Engineer: The target is an ASCH domain-containing protein from Rhodococcus: MIIEVTEKIVRVRESDDLKRLHAEFSAVPPSAVAANVLVTSGLASAVEGDHILVSASALRELAGQSATTQDWSDSYQKMIDYAAGKGWYNPAADTIRVHIEVATTHHSE

The starting nanobody is: QVQLQESGGGLVQTGGSLRLSCKASGRDLGEYRIAWSRQAPGKQREFVASIPWSSGSIYYSGSVKGRFTVSRDNAKETVYLQMNDLKPEDSAVYYCAAGRYSSDRGIPELTFYWGRGTQVTVSS

Backbone model:
């Protein structure tokens, strides 16, 4: 699952791949405009250096719209449980600590 | 396409109140979520609150919950941010944004449109 953030759009790609989760920006550190797009979407509460703090409920709502896997919601919960085991899930805030990567190419075609 | 204009910023004393307005104009506003964010000098932009134009959940950041209230007047095409019990740490430029929910070839996305921002300054 990939959270794609641009200076205008937040979108979720590969919603059925629940074995990985990262965010992609055009640059690292993210531009102020791209960080603002993400935060204002409510999908993440903060951008913190090389990671973002993603709302687990907001991500479930957005990613679930394109999910095709049977029992996707249960598999999503297993992904959250895995993140909790790594110490990346904050149950009090309902947030997942998600690593930032540079997008390899903008698709303009 | 939606256009946004913020107003209502200004100077206020600690413990005071302000109400910000975000006038939205355009087609199909019911497909949008309106969000408030803010940015203080030298700090990262932070989420404040969001409200859907139609039915749906209202969200607040933990830093403003209980002090700020977001509301809308659909007849006036306006979203409000009522800010009470203001503190110096609330001083920032406040931005209104509209996120349109859509699906691009089965990929869910939010496309954002931005206002210019309005300055709020809280004096001690």

Analyst: Every structure and outcome here is a model's prediction, and none is an experimental measurement.

Engineer: Numbering sequentially along each chain, do the binder mutations Tyr59Leu in CDR2 and Phe112Gln in CDR3 improve binding?

Analyst: No, predicted binding is worse. Two aromatic rings give way to an aliphatic side chain and a polar amide. Neither design has a reliable placement on the target, so contacts cannot explain it. The starting design remains the template.

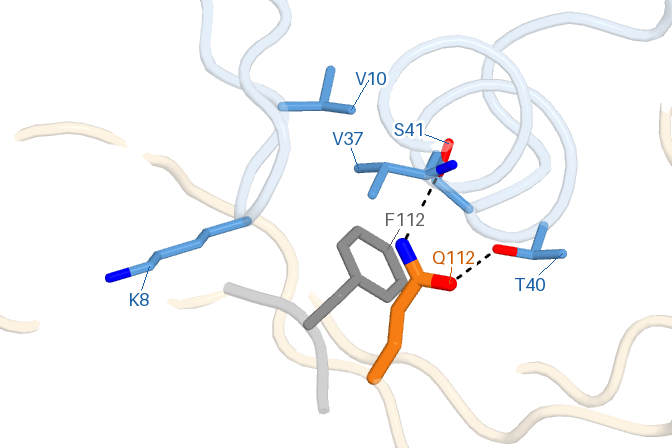
Phe112Gln, with the old side chain gray, the new one orange, and target Lys8, Val10, Val37, Thr40 and Ser41 blue. Throughout, dashed lines are the polar contacts of just the one model drawn; a bond that most other predictions lack is treated as absent in the text.

Engineer: With Gly106Arg and Thr111Leu in CDR3, would the binder lose grip?

Analyst: Yes, its modelled grip loosens. Arginine adds charge and restricts the backbone, while leucine removes a hydroxyl. Both poses are uncertain, leaving the cause open.

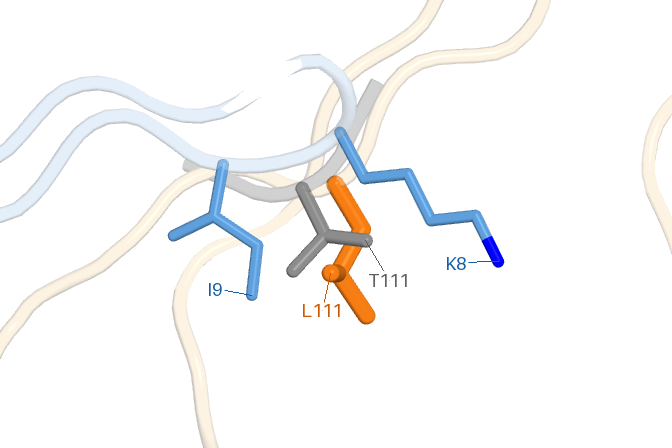
Thr111Leu with target Lys8 and Ile9.

Engineer: What are Ala35Ser in CDR1 and Leu110Trp in CDR3 likely to do to binding?

Analyst: Diminish it, the prediction says. They add a hydroxyl and a bulky indole, but there is no dependable pose in which to judge their fit.

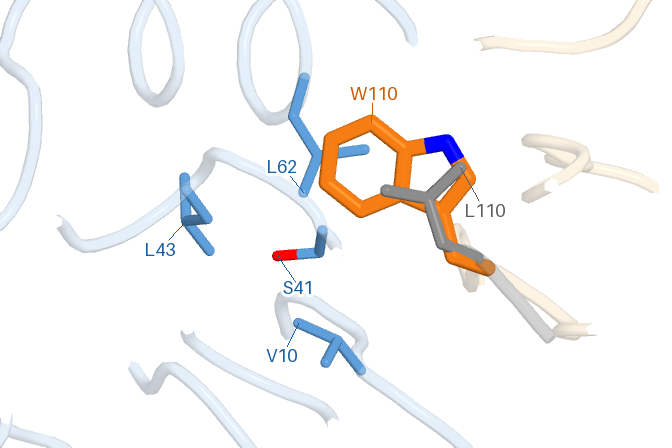
Leu110Trp with target Val10, Ser41, Leu43 and Leu62.

Engineer: Would Ala97Val, at the base of CDR3, hurt how the binder sticks?

Analyst: Yes, it's predicted to hurt. A branched side chain might crowd the loop's base, though no trustworthy contacts support that guess.

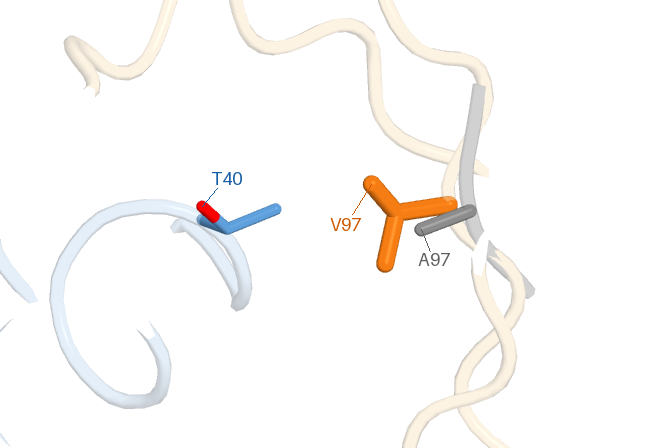
Ala97Val with target Thr40, the template laid onto the mutant's pose.

Engineer: Rate Ser102Asp with Leu110Ile, both in CDR3: helps, hurts, or neutral?

Analyst: Hurts, as modelled. One adds negative charge and the other moves a side-chain branch toward the backbone. Docking stays uncertain, and neither can be blamed alone.

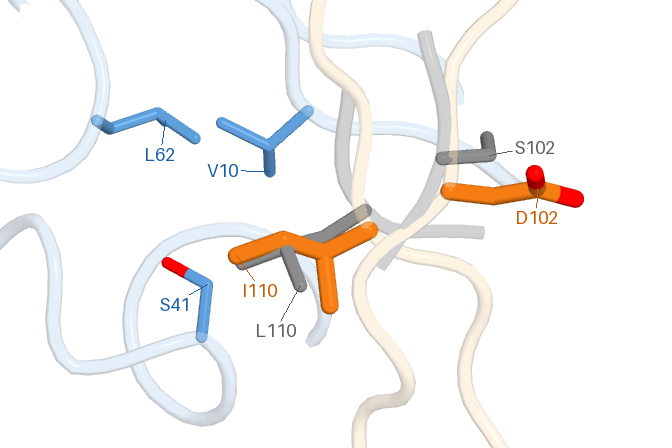
Leu110Ile and Ser102Asp with target Val10, Ser41 and Leu62.

Engineer: Are Ala35Met in CDR1 and Leu110His in CDR3 bad news for binding?

Analyst: Yes, predicted binding suffers. Position 35 grows longer and 110 gains a polar ring, with no settled interface to show which matters.

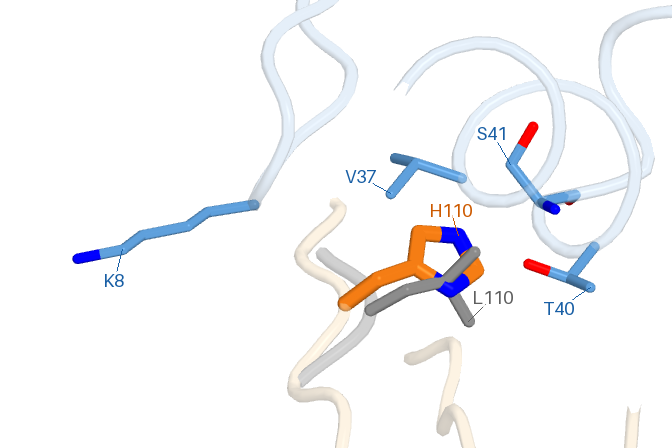
Leu110His with target Lys8, Val37, Thr40 and Ser41, the template laid onto the mutant's pose.

Engineer: Do Pro108Lys and Phe112Leu in CDR3 make it bind better?

Analyst: No, it's predicted to bind worse. A rigid proline becomes flexible and charged, and an aromatic ring goes. The poses are too doubtful to supply a reason.

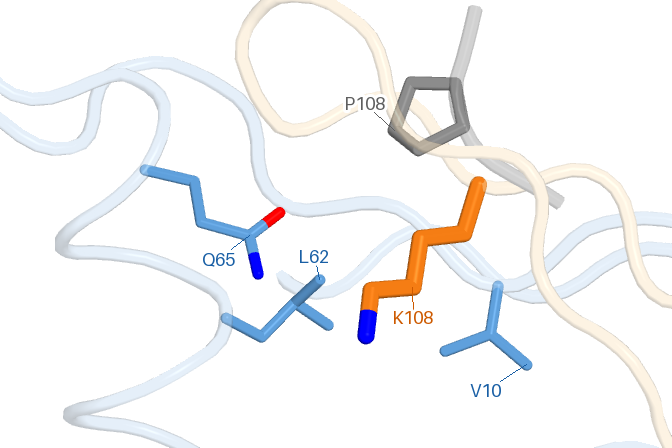
Pro108Lys with target Val10, Leu62 and Gln65, the template laid onto the mutant's pose.

Engineer: Would a CDR3 mutant carrying Glu109Val and Phe112Ile lose grip?

Analyst: Yes, its grip is expected to loosen. Branched hydrophobic residues replace an acid and an aromatic, and the binder still finds no convincing placement.

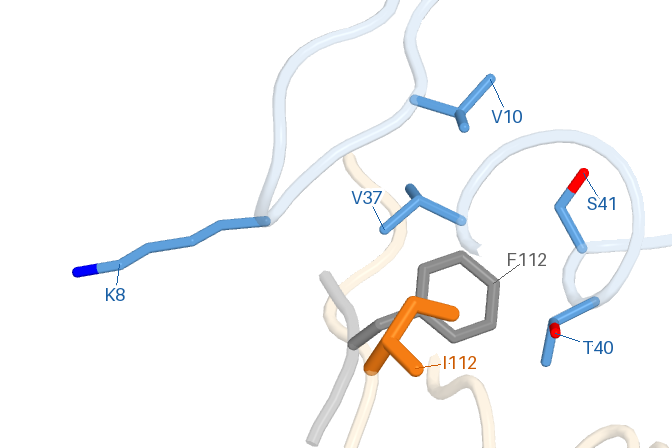
Phe112Ile with target Lys8, Val10, Val37, Thr40 and Ser41.

Engineer: What's the likely effect of Gly106Tyr with Leu110Phe in CDR3?

Analyst: Weaker predicted binding. Two extra aromatic rings yield no reliable contacts to interpret. The template is still the starting design.

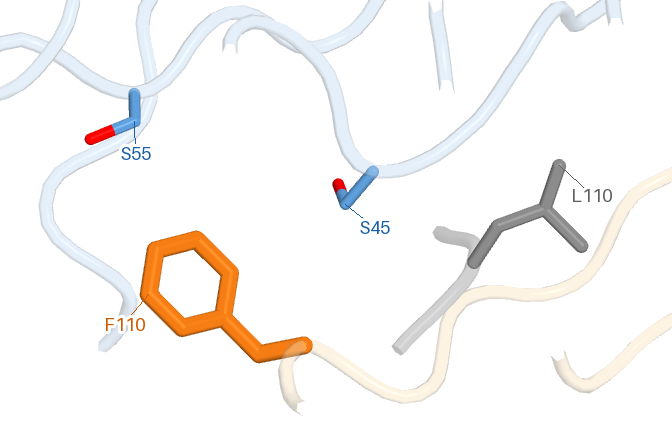
Leu110Phe with target Ser45 and Ser55, the template laid onto the mutant's pose.

Engineer: Would Pro108Val in CDR3 hurt binding?

Analyst: No, it's predicted to help a great deal. The binder now has a well-defined pose, with Val108 forming a backbone-to-backbone hydrogen bond to target Val12 and nestling against target Val12 and Leu62.

Proline lacks a backbone NH, whereas valine has one and favors an extended shape, so it plausibly lets CDR3 pair with the target's strand. Lysine also has that NH, but it may suit this hydrophobic patch less well, or the accompanying Phe112Leu may have masked a benefit. The Pro108Val mutant becomes the template.

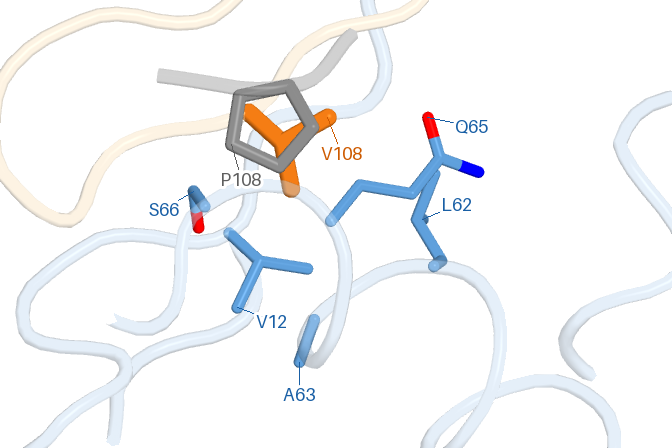
Pro108Val with target Val12, Leu62, Ala63, Gln65 and Ser66.

Engineer: How do you rate Ser55Gly in CDR2 with Leu110Ile in CDR3?

Analyst: The pair helps predicted binding. Binder position 55 has no consistent target contact before or after. Ile110, like the leucine, bonds backbone to backbone with target Val10 and rests against Leu62, so the contacts don't explain the gain.

Isoleucine's preference for strands could contribute, but it also appeared in a weaker mutant, alongside Ser102Asp and with Pro108 still present. Neither mutation earns sole credit, and both join the template.

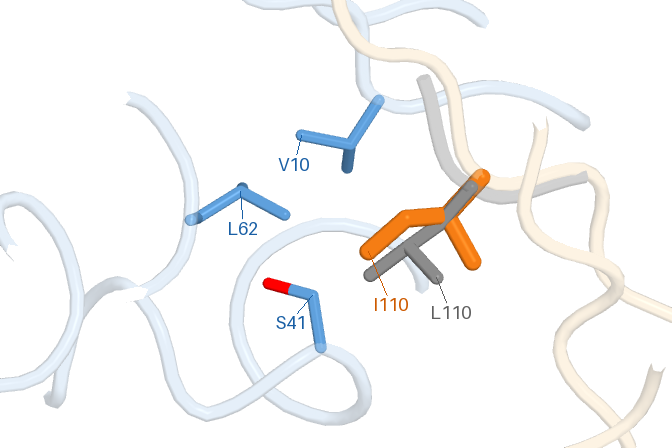
Leu110Ile with target Val10, Ser41 and Leu62.

Engineer: Are Tyr101Val and Phe112Tyr in CDR3 bad news?

Analyst: No, predicted binding is about the same. Binder Tyr101 lies against target Leu62, whereas the smaller valine only grazes Gln65. Binder Tyr112 keeps the backbone bond to target Lys8 and the packing with Val37, Thr40 and Ser41, but trades contact with Val10 for a hydrogen bond to Ser41's backbone. Gains and losses may cancel. The template stays.

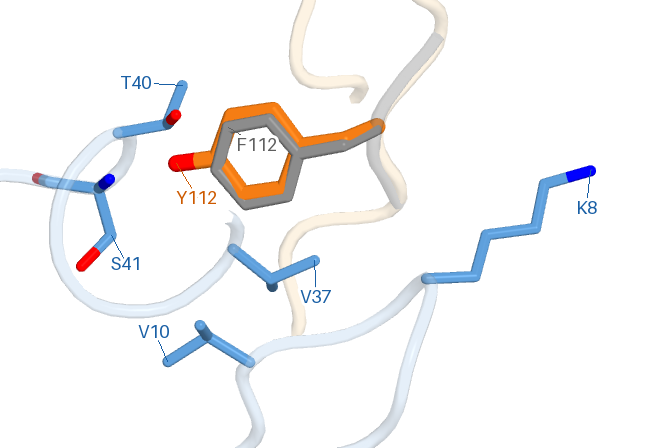
Phe112Tyr with target Lys8, Val10, Val37, Thr40 and Ser41.

Engineer: Does Phe112Tyr improve binding when paired with Glu109Val, also in CDR3?

Analyst: No, predicted binding is far worse. In the template, Glu109 forms a salt bridge with target Arg11 and lies against Ile9 and Arg11, while Phe112 spans the target's strand and a helix. The mutant has no reliable pose. Since Phe112Tyr was tolerated alongside Tyr101Val, losing the acid is the likelier cause, though it isn't isolated.

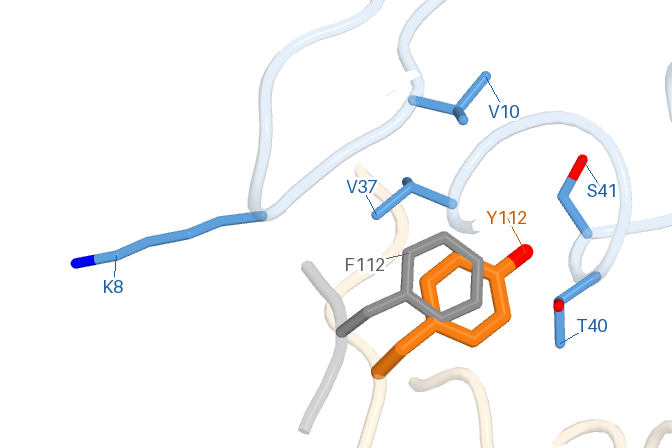
Phe112Tyr with target Lys8, Val10, Val37, Thr40 and Ser41.

Engineer: With Asp104Tyr and Ile110Phe in CDR3, would the binder lose grip?

Analyst: Yes, its modelled grip loosens sharply. Binder Asp104 only brushes target Ser66, while Ile110 pairs with target Val10 and contacts Leu62. After mutation, the placement becomes uncertain. Phenylalanine may be too bulky at 110, although replacing the charge at 104 with a ring could also matter.

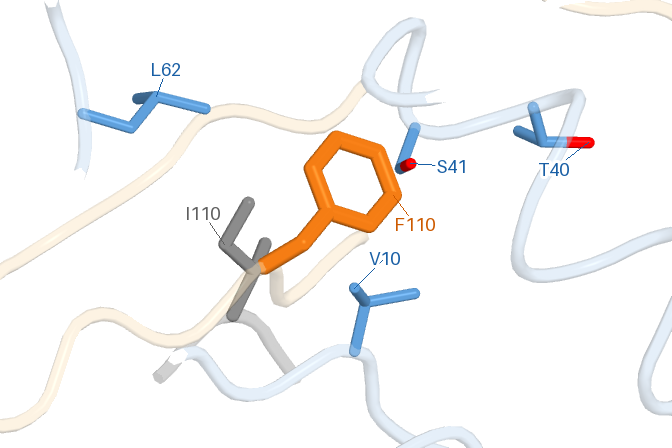
Ile110Phe with target Val10, Thr40, Ser41 and Leu62.

Engineer: What's Arg105Pro in CDR3 likely to do?

Analyst: Likely little, according to the prediction. Arginine leans on target Thr68, while proline just skims Ser66 and Thr68. Elsewhere, binder Ser103 gains a hydrogen bond to target Gln65's backbone, and binder Tyr59 loses its packing against target Glu61. The charge at 105 appears dispensable, but the template keeps arginine.

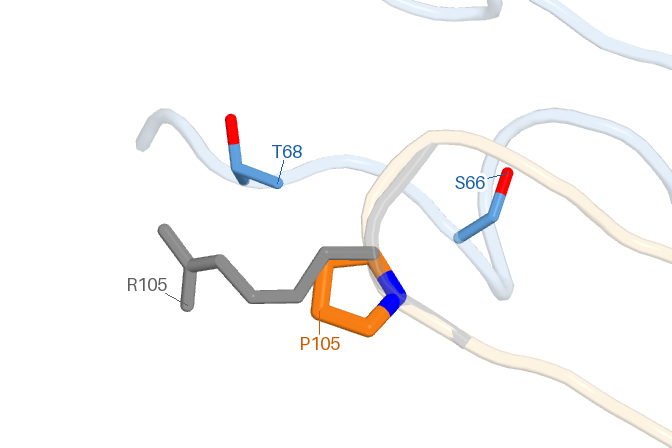
Arg105Pro with target Ser66 and Thr68.

Engineer: Would Ile107Lys with Phe112Gln, both in CDR3, hurt how it sticks?

Analyst: Yes, it's predicted to hurt badly. Binder Ile107 sits against target Arg11 and Arg13, where lysine could be repelled. Glutamine removes the ring that covers target Val10, Val37, Thr40 and Ser41. Either could explain why the mutant no longer docks convincingly. Neither is kept.

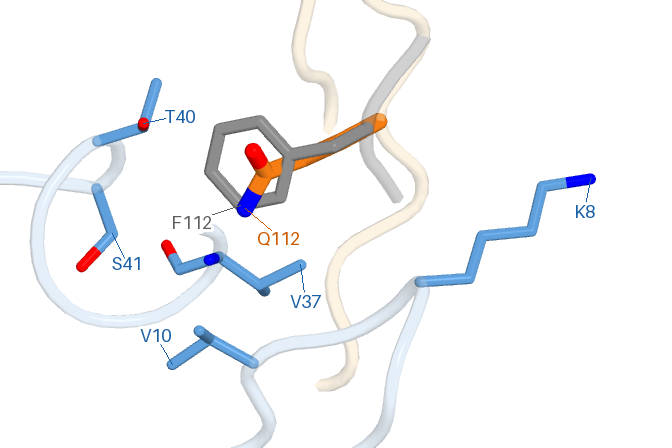
Phe112Gln with target Lys8, Val10, Val37, Thr40 and Ser41, the mutant laid onto the template's pose.

Engineer: Rate Glu31Leu in CDR1 with Gly99Leu in CDR3: helps, hurts, or neutral?

Analyst: Helps, as computed. Binder position 31 makes no lasting target contact either way. Gly99 makes none, but Leu99 lightly touches target Thr40 and Ser41. Binder Phe112 gains packing against target Lys8, while binder Phe47 and Tyr59 lose theirs against target Gly42 and Glu61, respectively. Leu99 may steady CDR3, but these mixed changes don't establish which mutation helps. Both are carried forward.

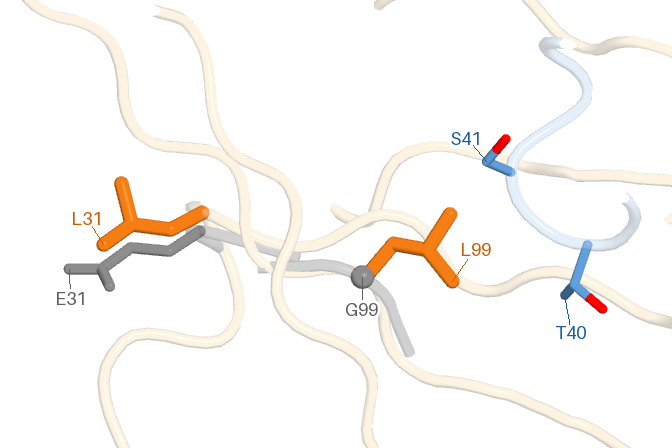
Gly99Leu and Glu31Leu with target Thr40 and Ser41.

Engineer: Which design is best overall?

Analyst: The one carrying Glu31Leu, Ser55Gly, Gly99Leu, Pro108Val and Leu110Ile, which is predicted to bind far better than the start: QVQLQESGGGLVQTGGSLRLSCKASGRDLGLYRIAWSRQAPGKQREFVASIPWSGGSIYYSGSVKGRFTVSRDNAKETVYLQMNDLKPEDSAVYYCAALRYSSDRGIVEITFYWGRGTQVTVSS

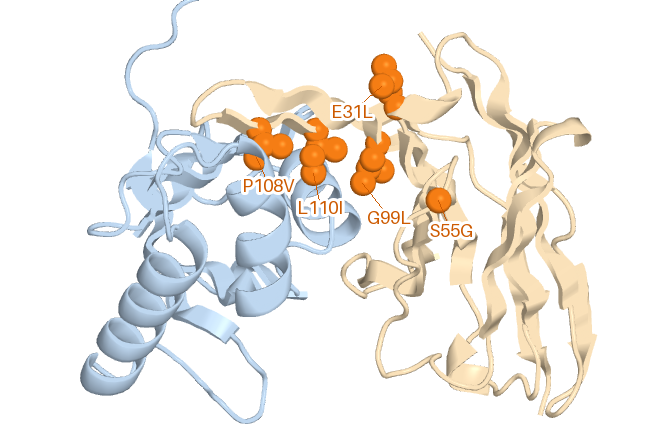
The final complex, with the target pale blue, the binder pale orange and side chains that differ from the start as orange spheres.

Engineer: What does this target want from a binder?

Analyst: The predictions favor a CDR3 that runs alongside the target's strand, with binder Val108, Ile110 and Phe112 making backbone hydrogen bonds to target Val12, Val10 and Lys8, respectively. Binder Gly106 adds backbone bonds to target Glu14, Ser15 and Ser66.

For side chains, they favor compact, branched hydrophobic residues at 108 and 110 against target Leu62, with valine at 108 the clearest single gain. They also favor an acid at 109 facing target Arg11, and an aromatic at 112 against the target helix bearing Val37, Thr40 and Ser41. The binder's framework residues Arg45 and Trp114 rest on that same helix, and its Tyr59 hydrogen bonds to target Glu61.

They argue against proline at 108, although it is tolerated at 105. Less certainly, because these mutations come paired with others, they discourage a positive charge at 107, loss of the acid at 109, a ring at 110 and a nonaromatic residue at 112.